Target, a Clp protease N-terminal domain-containing protein from Enterococcus (possibly a single domain of it): MNIEKMTTTLQEAIAEAQQIAVTRKHQDIDIAHVWKIFLQPNHFGRNFYTDAGLDVESFEHEIDRLLDEYPVVSGGNVQYGQNLSQNFFRLLNEADQIRESFGDEFLSTEVVILALMKLKNYPLTVYLNKNGLSKKELRKNIEEMRGGERVTSQNQE

Starting design, a 67-residue minibinder: SELDSRFIVVAAVTKKASRKDKKAAKFIKKAAKESKTLKDYLAKLEKEGKKDPVIKKIYERAMKIVQ

Structure prediction before any mutation:
């Protein structure tokens, strides 16, 4: 996956998630770091999950619980927020396949959100399923939101 | 795959850092698009940073991630 195939909004979320990893002394940027950014006030992800019927405050608590579980590493030579985790890299690969199925030129935030549902054993996916959200339902919501439009500009979000 | 991961992170951070300067943003976007590896990307930033103080600061931030 090339950074240039991502929308500007997604690129900025990764950069902001990197800062969370640095602040928390995590070496990797994982899915929960990015979801913390997606759910910020006035961000697309918060509104998307709210409109899908999710209790977003409870979801934020689950995200914070995962962030608290990541290994904290201390030391003078430790690099923080240096890599994407294996789970996050796997998520991006799933998201790229979904992007192709939408006919999108760029990988968007909503496609990454949908791709989480493909990681069936990941804790946030399990949480979302237990709270009544499914991949089929979220894809339908994205299609309705778009009205048939495709993501063909890097700044289209 | 680890190499690709670091490139994605560094590119995202440096692109965000360049947003408020039109010339720097144009250079960073082109450099990220044309580079196949993180090493190639950092080399382009280092070279341009010798003549552009905005790119120099962006390069220094990138090196803090990778060092």
């Amino acid at each position: 996956m090339n950074i240039e195939k991502m929308t500007t909004t997604l690129q900025e979320a990764i950069a902001e998630a990197q800062q969370i990893a640095v602040t928390r002394k995590h070496q990797d940027i994982d899915i929960a770091h990015v979801w913390k950014i997606f759910l910020q006030p006035n961000h697309f992800g918060r509104n998307f999950y709210t409109d899908a019927g999710l209790d977003v405050e409870s979801f934020e608590h689950e995200i914070d619980r995962l962030l608290d579980e990541y290994p904290v590493v201390s030391g003078g030579n430790v690099q923080y927020g240096q890599n994407l985790s294996q789970n996050f890299f796997r998520l991006l690969n799933e998201a790229d396949q979904i992007r192709e199925s939408f006919g999108d030129e760029f990988l968007s935030t909503e496609v990454v959100i949908l791709a989480l549902m493909k990681l069936k054993n990941y804790p946030l996916t399990v949480y979302l399923n237990k709270n009544g959200l499914s991949k089929k339902e979220l894809r339908k919501n994205i299609e309705e939101m778009r009205g048939g439009e495709r993501v063909t500009s890097q700044n289209q979000e | 795959s680890e190499l690709d991961s670091r490139f994605i992170v560094v590119a995202a951070v440096t692109k965000k850092a360049s947003r408020k300067d039109k010339k720097a943003a144009k250079f960073i976007k082109k450099a990220a698009k044309e580079s196949k590896t993180l090493k190639d990307y950092l080399a382009k930033l280092e070279k341009e940073g010798k003549k552009d103080p905005v790119i120099k600061k962006i390069y220094e931030r990138a090196m803090k991630i990778v060092q």

The binder met the target mainly through helix 1. Binder S5, I8 and V9 gathered around target loop residue L84, binder A11 and A12 lay against target I3 and I14, and binder K15, K16 and R19 reached target E4, E16 and E12. The binder's C-terminal backbone hydrogen-bonded to target Q79 and Q82.

All structures and binding changes were computed predictions, not laboratory measurements. Each candidate was made from, and compared with, the best design so far, called the template.

Candidate 1 combined E2D and A11P. Binder E2 had grazed target N83, and A11 had rested on target I3. The modelled interaction got far weaker, and no reliable pose emerged. Proline probably disrupted helix 1, though this pair alone could not assign the blame.

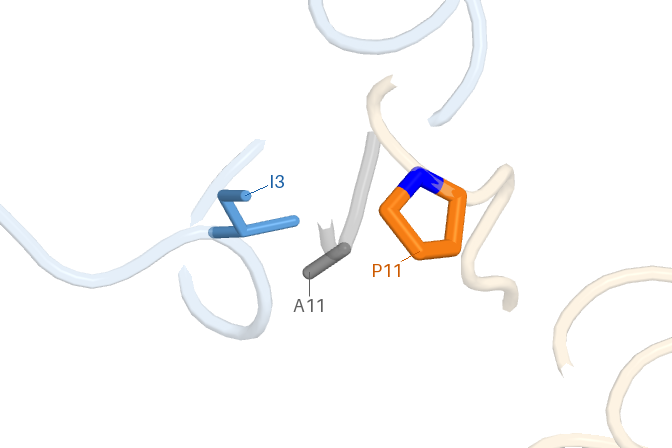
A11P beside target I3, with the old side chain gray, the new one orange and the target blue. Each close-up shows one of several predicted models, with close polar atoms joined by dashes; the discussion ignores those that don't recur across predictions.

Candidate 2 carried E2D alone, shortening the side chain that had brushed target N83. The predicted effect was neutral, and the template stayed. D2 made no lasting target contact, so that touch seemed dispensable, which pointed to A11P as the cause of the previous loss.

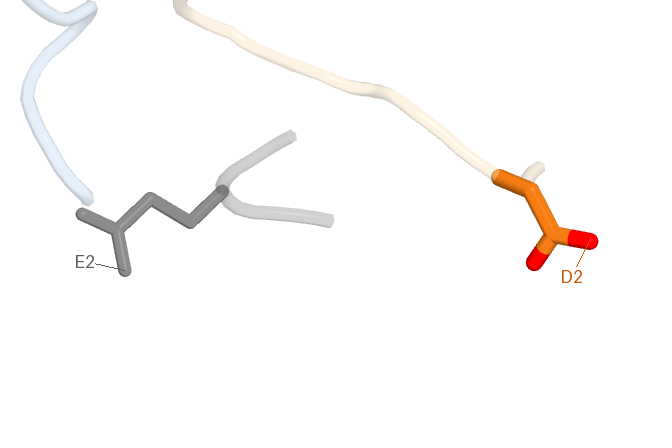
E2D, with the old binder laid onto the new pose.

Candidate 3 made D40E in helix 3, where the aspartate had no stable contact with the target. The modelled interaction got stronger, and this became the template. E40 did not engage the target either, so the contacts did not explain the gain.

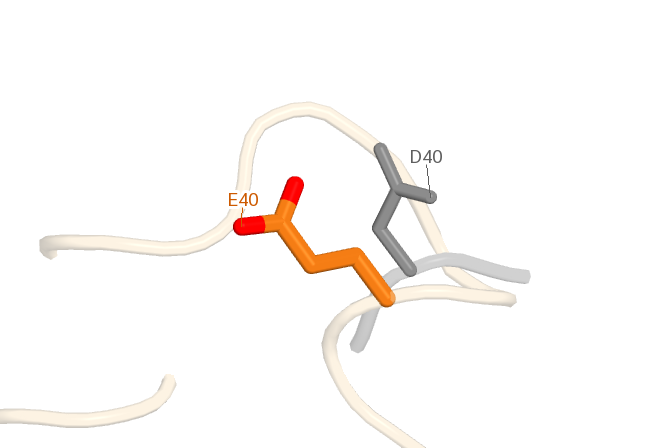
The D40E substitution in close-up.

Candidate 4 paired K15Y with K29L. In the template, binder K15 had lain against target Q11 and hydrogen-bonded to it, while K29 in helix 2 had only skimmed target Q154. The pair was predicted to be helpful, and both were carried forward. Y15 now lay across target T8 and E12, and L29 also met T8. Binder I8 and A12 gained contacts with target M6 and Q11, while binder S5 and R6 stopped packing against target N83 and Q82. The ring and the leucine plausibly formed a nonpolar cover over the threonine's methyl group, but this candidate could not separate their contributions.

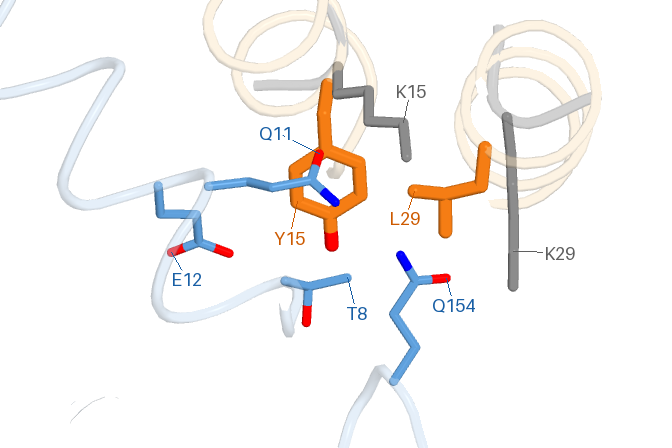
K15Y and K29L with target T8, Q11, E12 and Q154.

Candidate 5 introduced D4M and Y15E. Binder D4 had been at the fringe of target F89, and Y15 had covered target T8 and E12. The predicted effect was strongly negative, and neither was kept. There was no trustworthy pose to inspect. Replacing the ring with a negative charge beside target E12 was a plausible cause, although D4M could not be cleared.

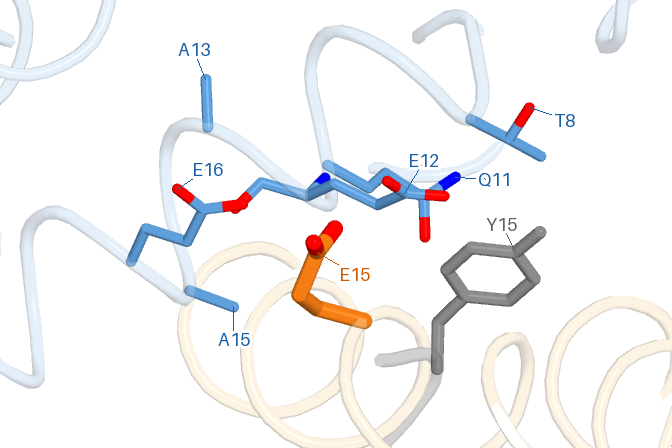
Y15E among target T8, Q11, E12 and E16.

Candidate 6 joined R6M to A11H. Binder R6 had hydrogen-bonded to target Q82, and A11 had sat against target I3. Predicted binding hardly moved, so the template stood. M6 leaned on target Q82, H11 touched target I3 and Q11, and binder I8 and A12 picked up target I3 and A15. The added contacts brought no net benefit: either both substitutions were neutral or they cancelled.

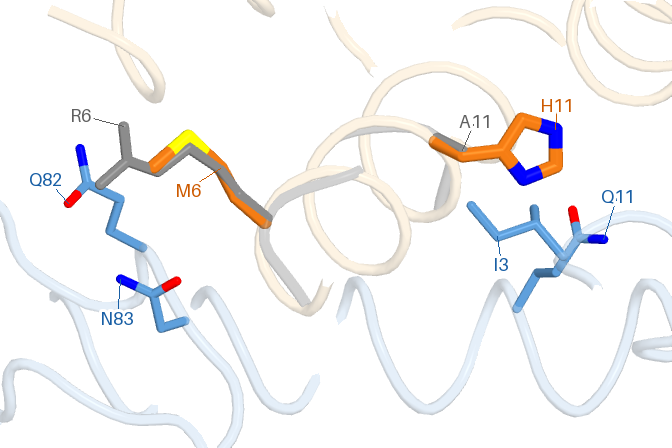
A11H and R6M with target I3, Q11, Q82 and N83.

Candidate 7 placed A25S in helix 2, at a position with no persistent target contact. It was predicted to be harmless but offered no gain and was not retained. The serine's hydroxyl found no target partner, which probably accounted for the indifference.

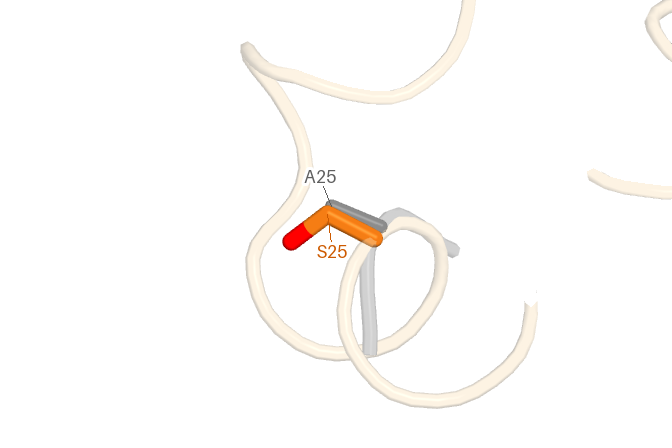
The A25S substitution in close-up.

Candidate 8, A11L, enlarged the residue resting on target I3. The modelled interaction became much weaker, and the substitution was dropped. The binder could no longer be placed with confidence. Crowding against I3 was possible, but size alone was not enough to explain it, since histidine had been accommodated alongside R6M. A flat, polar ring able to reach target Q11 may have fitted where branched leucine could not.

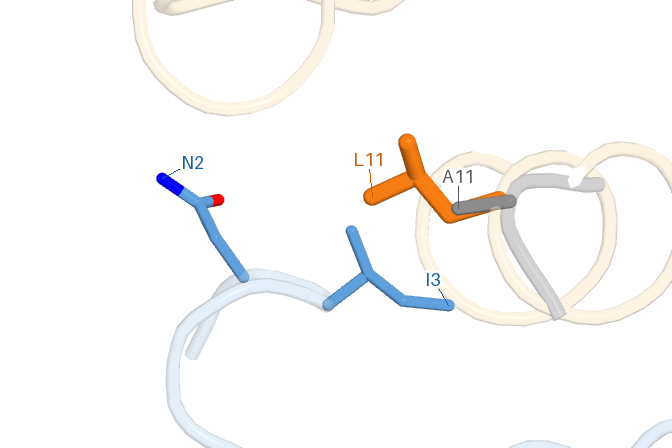
A11L beside target N2 and I3.

Candidate 9 changed the binder's last residue with Q67N. The glutamine had hydrogen-bonded to target Q79 through its backbone. The prediction was essentially unchanged, as was the template. N67 kept the bond, as expected for an interaction that did not use the side chain.

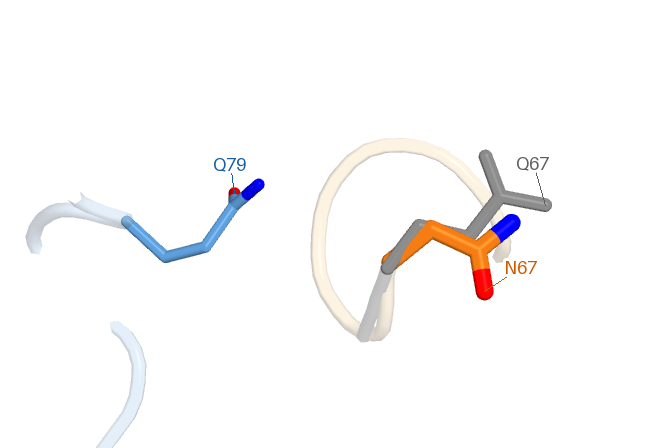
Q67N beside target Q79.

Candidate 10 made I65V in helix 4, where the isoleucine had both packed against target Q82 and bonded to it through the binder's backbone. The predicted effect was negligible, and I65 stayed. Valine kept the hydrogen bond but lost the packing, while binder A12 gained target A15. The backbone bond may have been the more important of the two original contacts.

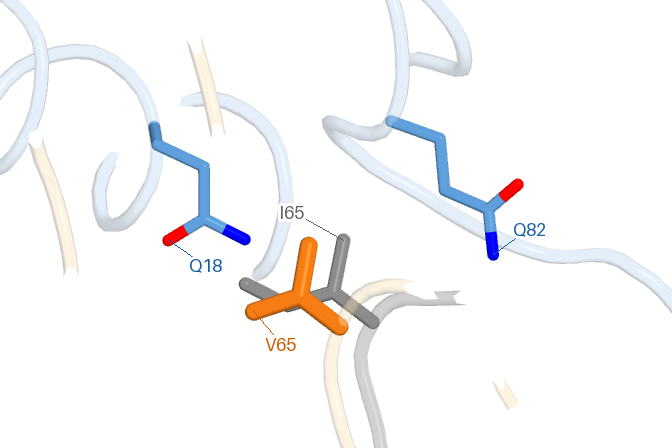
I65V with target Q18 and Q82.

Candidate 11, E2Q, removed the charge from the residue grazing target N83. The modelled interaction held about level, and the substitution was not adopted. Q2 touched N83 just as lightly. Together with E2D, this suggested that neither length nor charge mattered much at this edge.

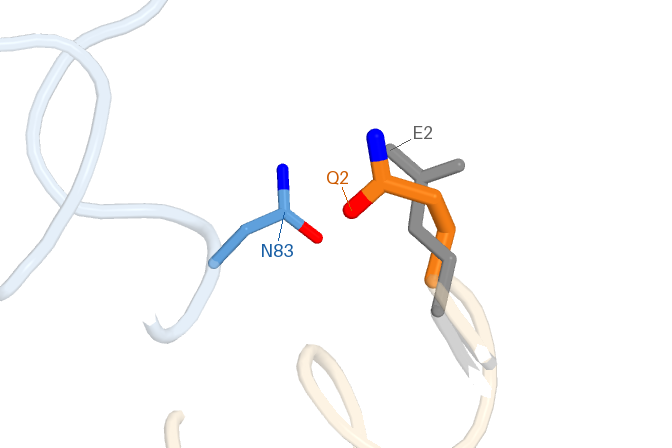
E2Q beside target N83.

Candidate 12 used Y15K to restore the original lysine in place of the ring lying on target T8 and E12. It was predicted to be very harmful, and Y15 remained. Lysine returned to its hydrogen bond and packing with target Q11, and binder R6 packed against target Q82 again. However, binder V9, A12 and L29 lost their contacts with target Q82, Q11 and T8, respectively. K29L thus could not sustain the earlier gain by itself, and the tyrosine appeared to help seat neighboring binder residues as well as making its own contacts.

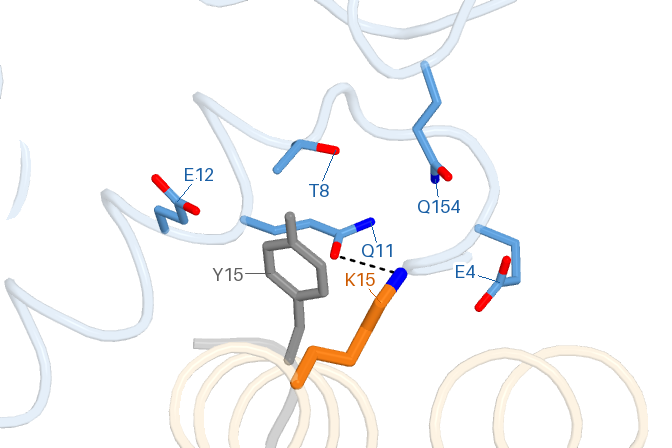
Y15K with target E4, T8, Q11, E12 and Q154.

Candidate 13 carried S5N. The serine had hydrogen-bonded to the backbone of target L84 and nestled against target L84 and F89. The modelled interaction got weaker, so S5 was retained. Asparagine preserved all of these contacts and added target N83, leaving the loss unexplained by contacts. The larger amide may have made the same bond with poorer geometry.

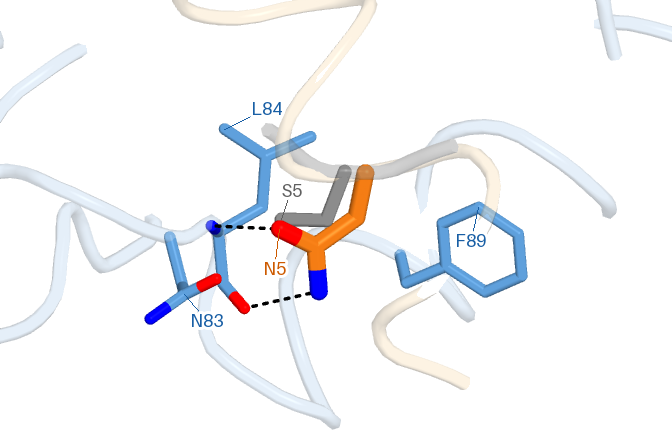
S5N with target N83, L84 and F89.

Candidate 14 made R61K in helix 4, where the arginine had only just reached target Q18. The predicted effect was negative, and the template was left alone. K61 had no stable target contact. Binder L3 gained target M1 and F89, and binder Y15 traded target T8 for I3, while binder I8 and A12 lost target M6 and Q11. Although the charge was conserved, helix 1 seemed to have settled differently, giving up contacts that had arrived with candidate 4.

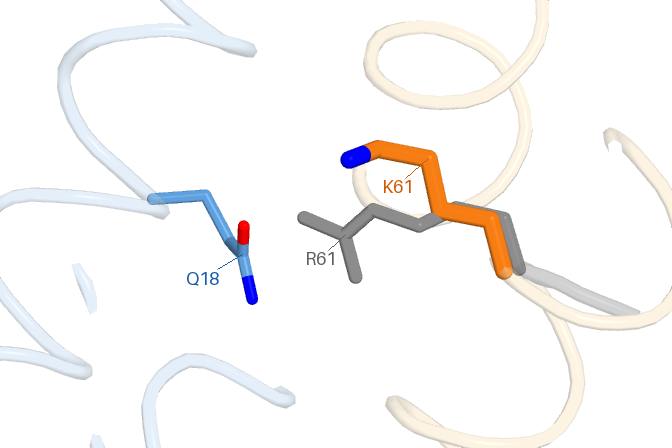
R61K beside target Q18.

Candidate 15, R19M, replaced an arginine that had lain along target E12 and formed a salt bridge with it. The substitution was predicted to be neutral and was not carried forward. Methionine kept the packing without the charge pair. The salt bridge was probably worth little, as is common where water competes for both partners.

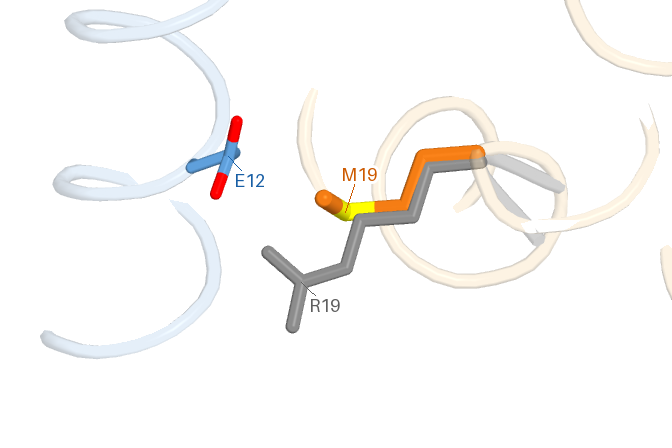
R19M beside target E12.

Candidate 16 carried R6M alone, replacing the arginine hydrogen-bonded to target Q82. The modelled interaction strengthened, and this became the template. M6 packed against Q82, suggesting that a flexible nonpolar chain suited this loop surface better than a charged group that is costly to strip of water. By comparison, A11H had apparently cancelled this benefit in candidate 6.

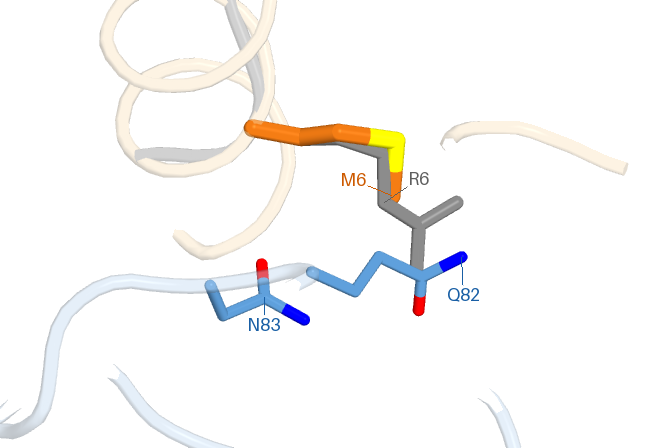
R6M with target Q82 and N83.

Candidate 17 introduced S5P at the serine that had touched target L84 and bonded to its backbone. Predicted binding fell sharply, and the substitution was discarded. Proline lay against target L84 and F89 but made no hydrogen bond. Binder L3 gained target M1 and F89, binder A12 gained target A15, and binder V9 lost target N83. Losing the bond, perhaps with some distortion of the helix, likely explained why proline cost more than asparagine had.

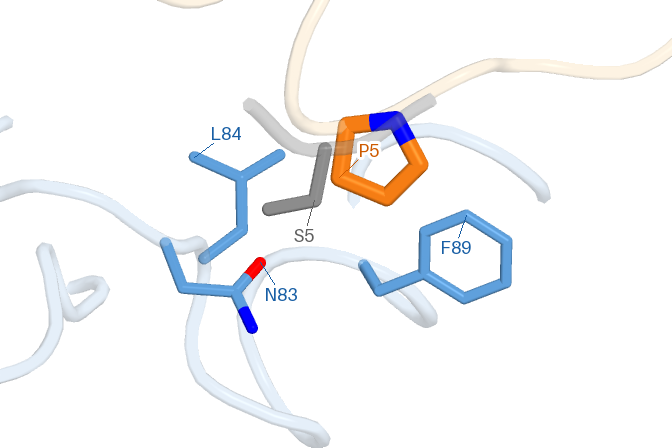
S5P with target N83, L84 and F89.

The best design overall was candidate 16, which carried R6M, K15Y, K29L and D40E. Its modelled interaction was far stronger than that of the starting design, and its interface was predicted with confidence.

Final design: SELDSMFIVVAAVTYKASRKDKKAAKFILKAAKESKTLKEYLAKLEKEGKKDPVIKKIYERAMKIVQ

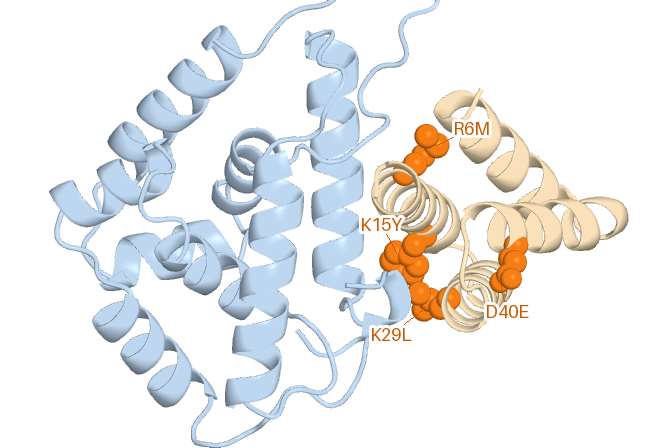
The whole final complex, with the target pale blue, the binder pale orange and the side chains that differ from the start as orange spheres.

Against this target, the predictions favored an unbroken helix 1 spanning the target's Q82 to L84 loop and its N-terminal helices. At the loop, they favored a small hydrogen-bonding serine at binder position 5 for the backbone of target L84, and methionine over arginine at position 6 against target Q82. Binder F7, I8, V9, A12 and V13 formed a nonpolar face against target residues including I3, M6, I14, A15, I29 and L84, though none was varied. Alanine did best at binder position 11, against target I3. The clearest preference was for tyrosine at binder position 15, lying over target T8, Q11 and E12 with binder L29 beside it. Binder E40 and R61 were also preferred despite little or no direct contact, while the substitutions tried at binder positions 2, 19, 25, 65 and 67 made little difference. The predictions disfavored proline in helix 1, asparagine at position 5, leucine at 11, lysine at 15 or 61, and probably histidine at 11 and glutamate at 15.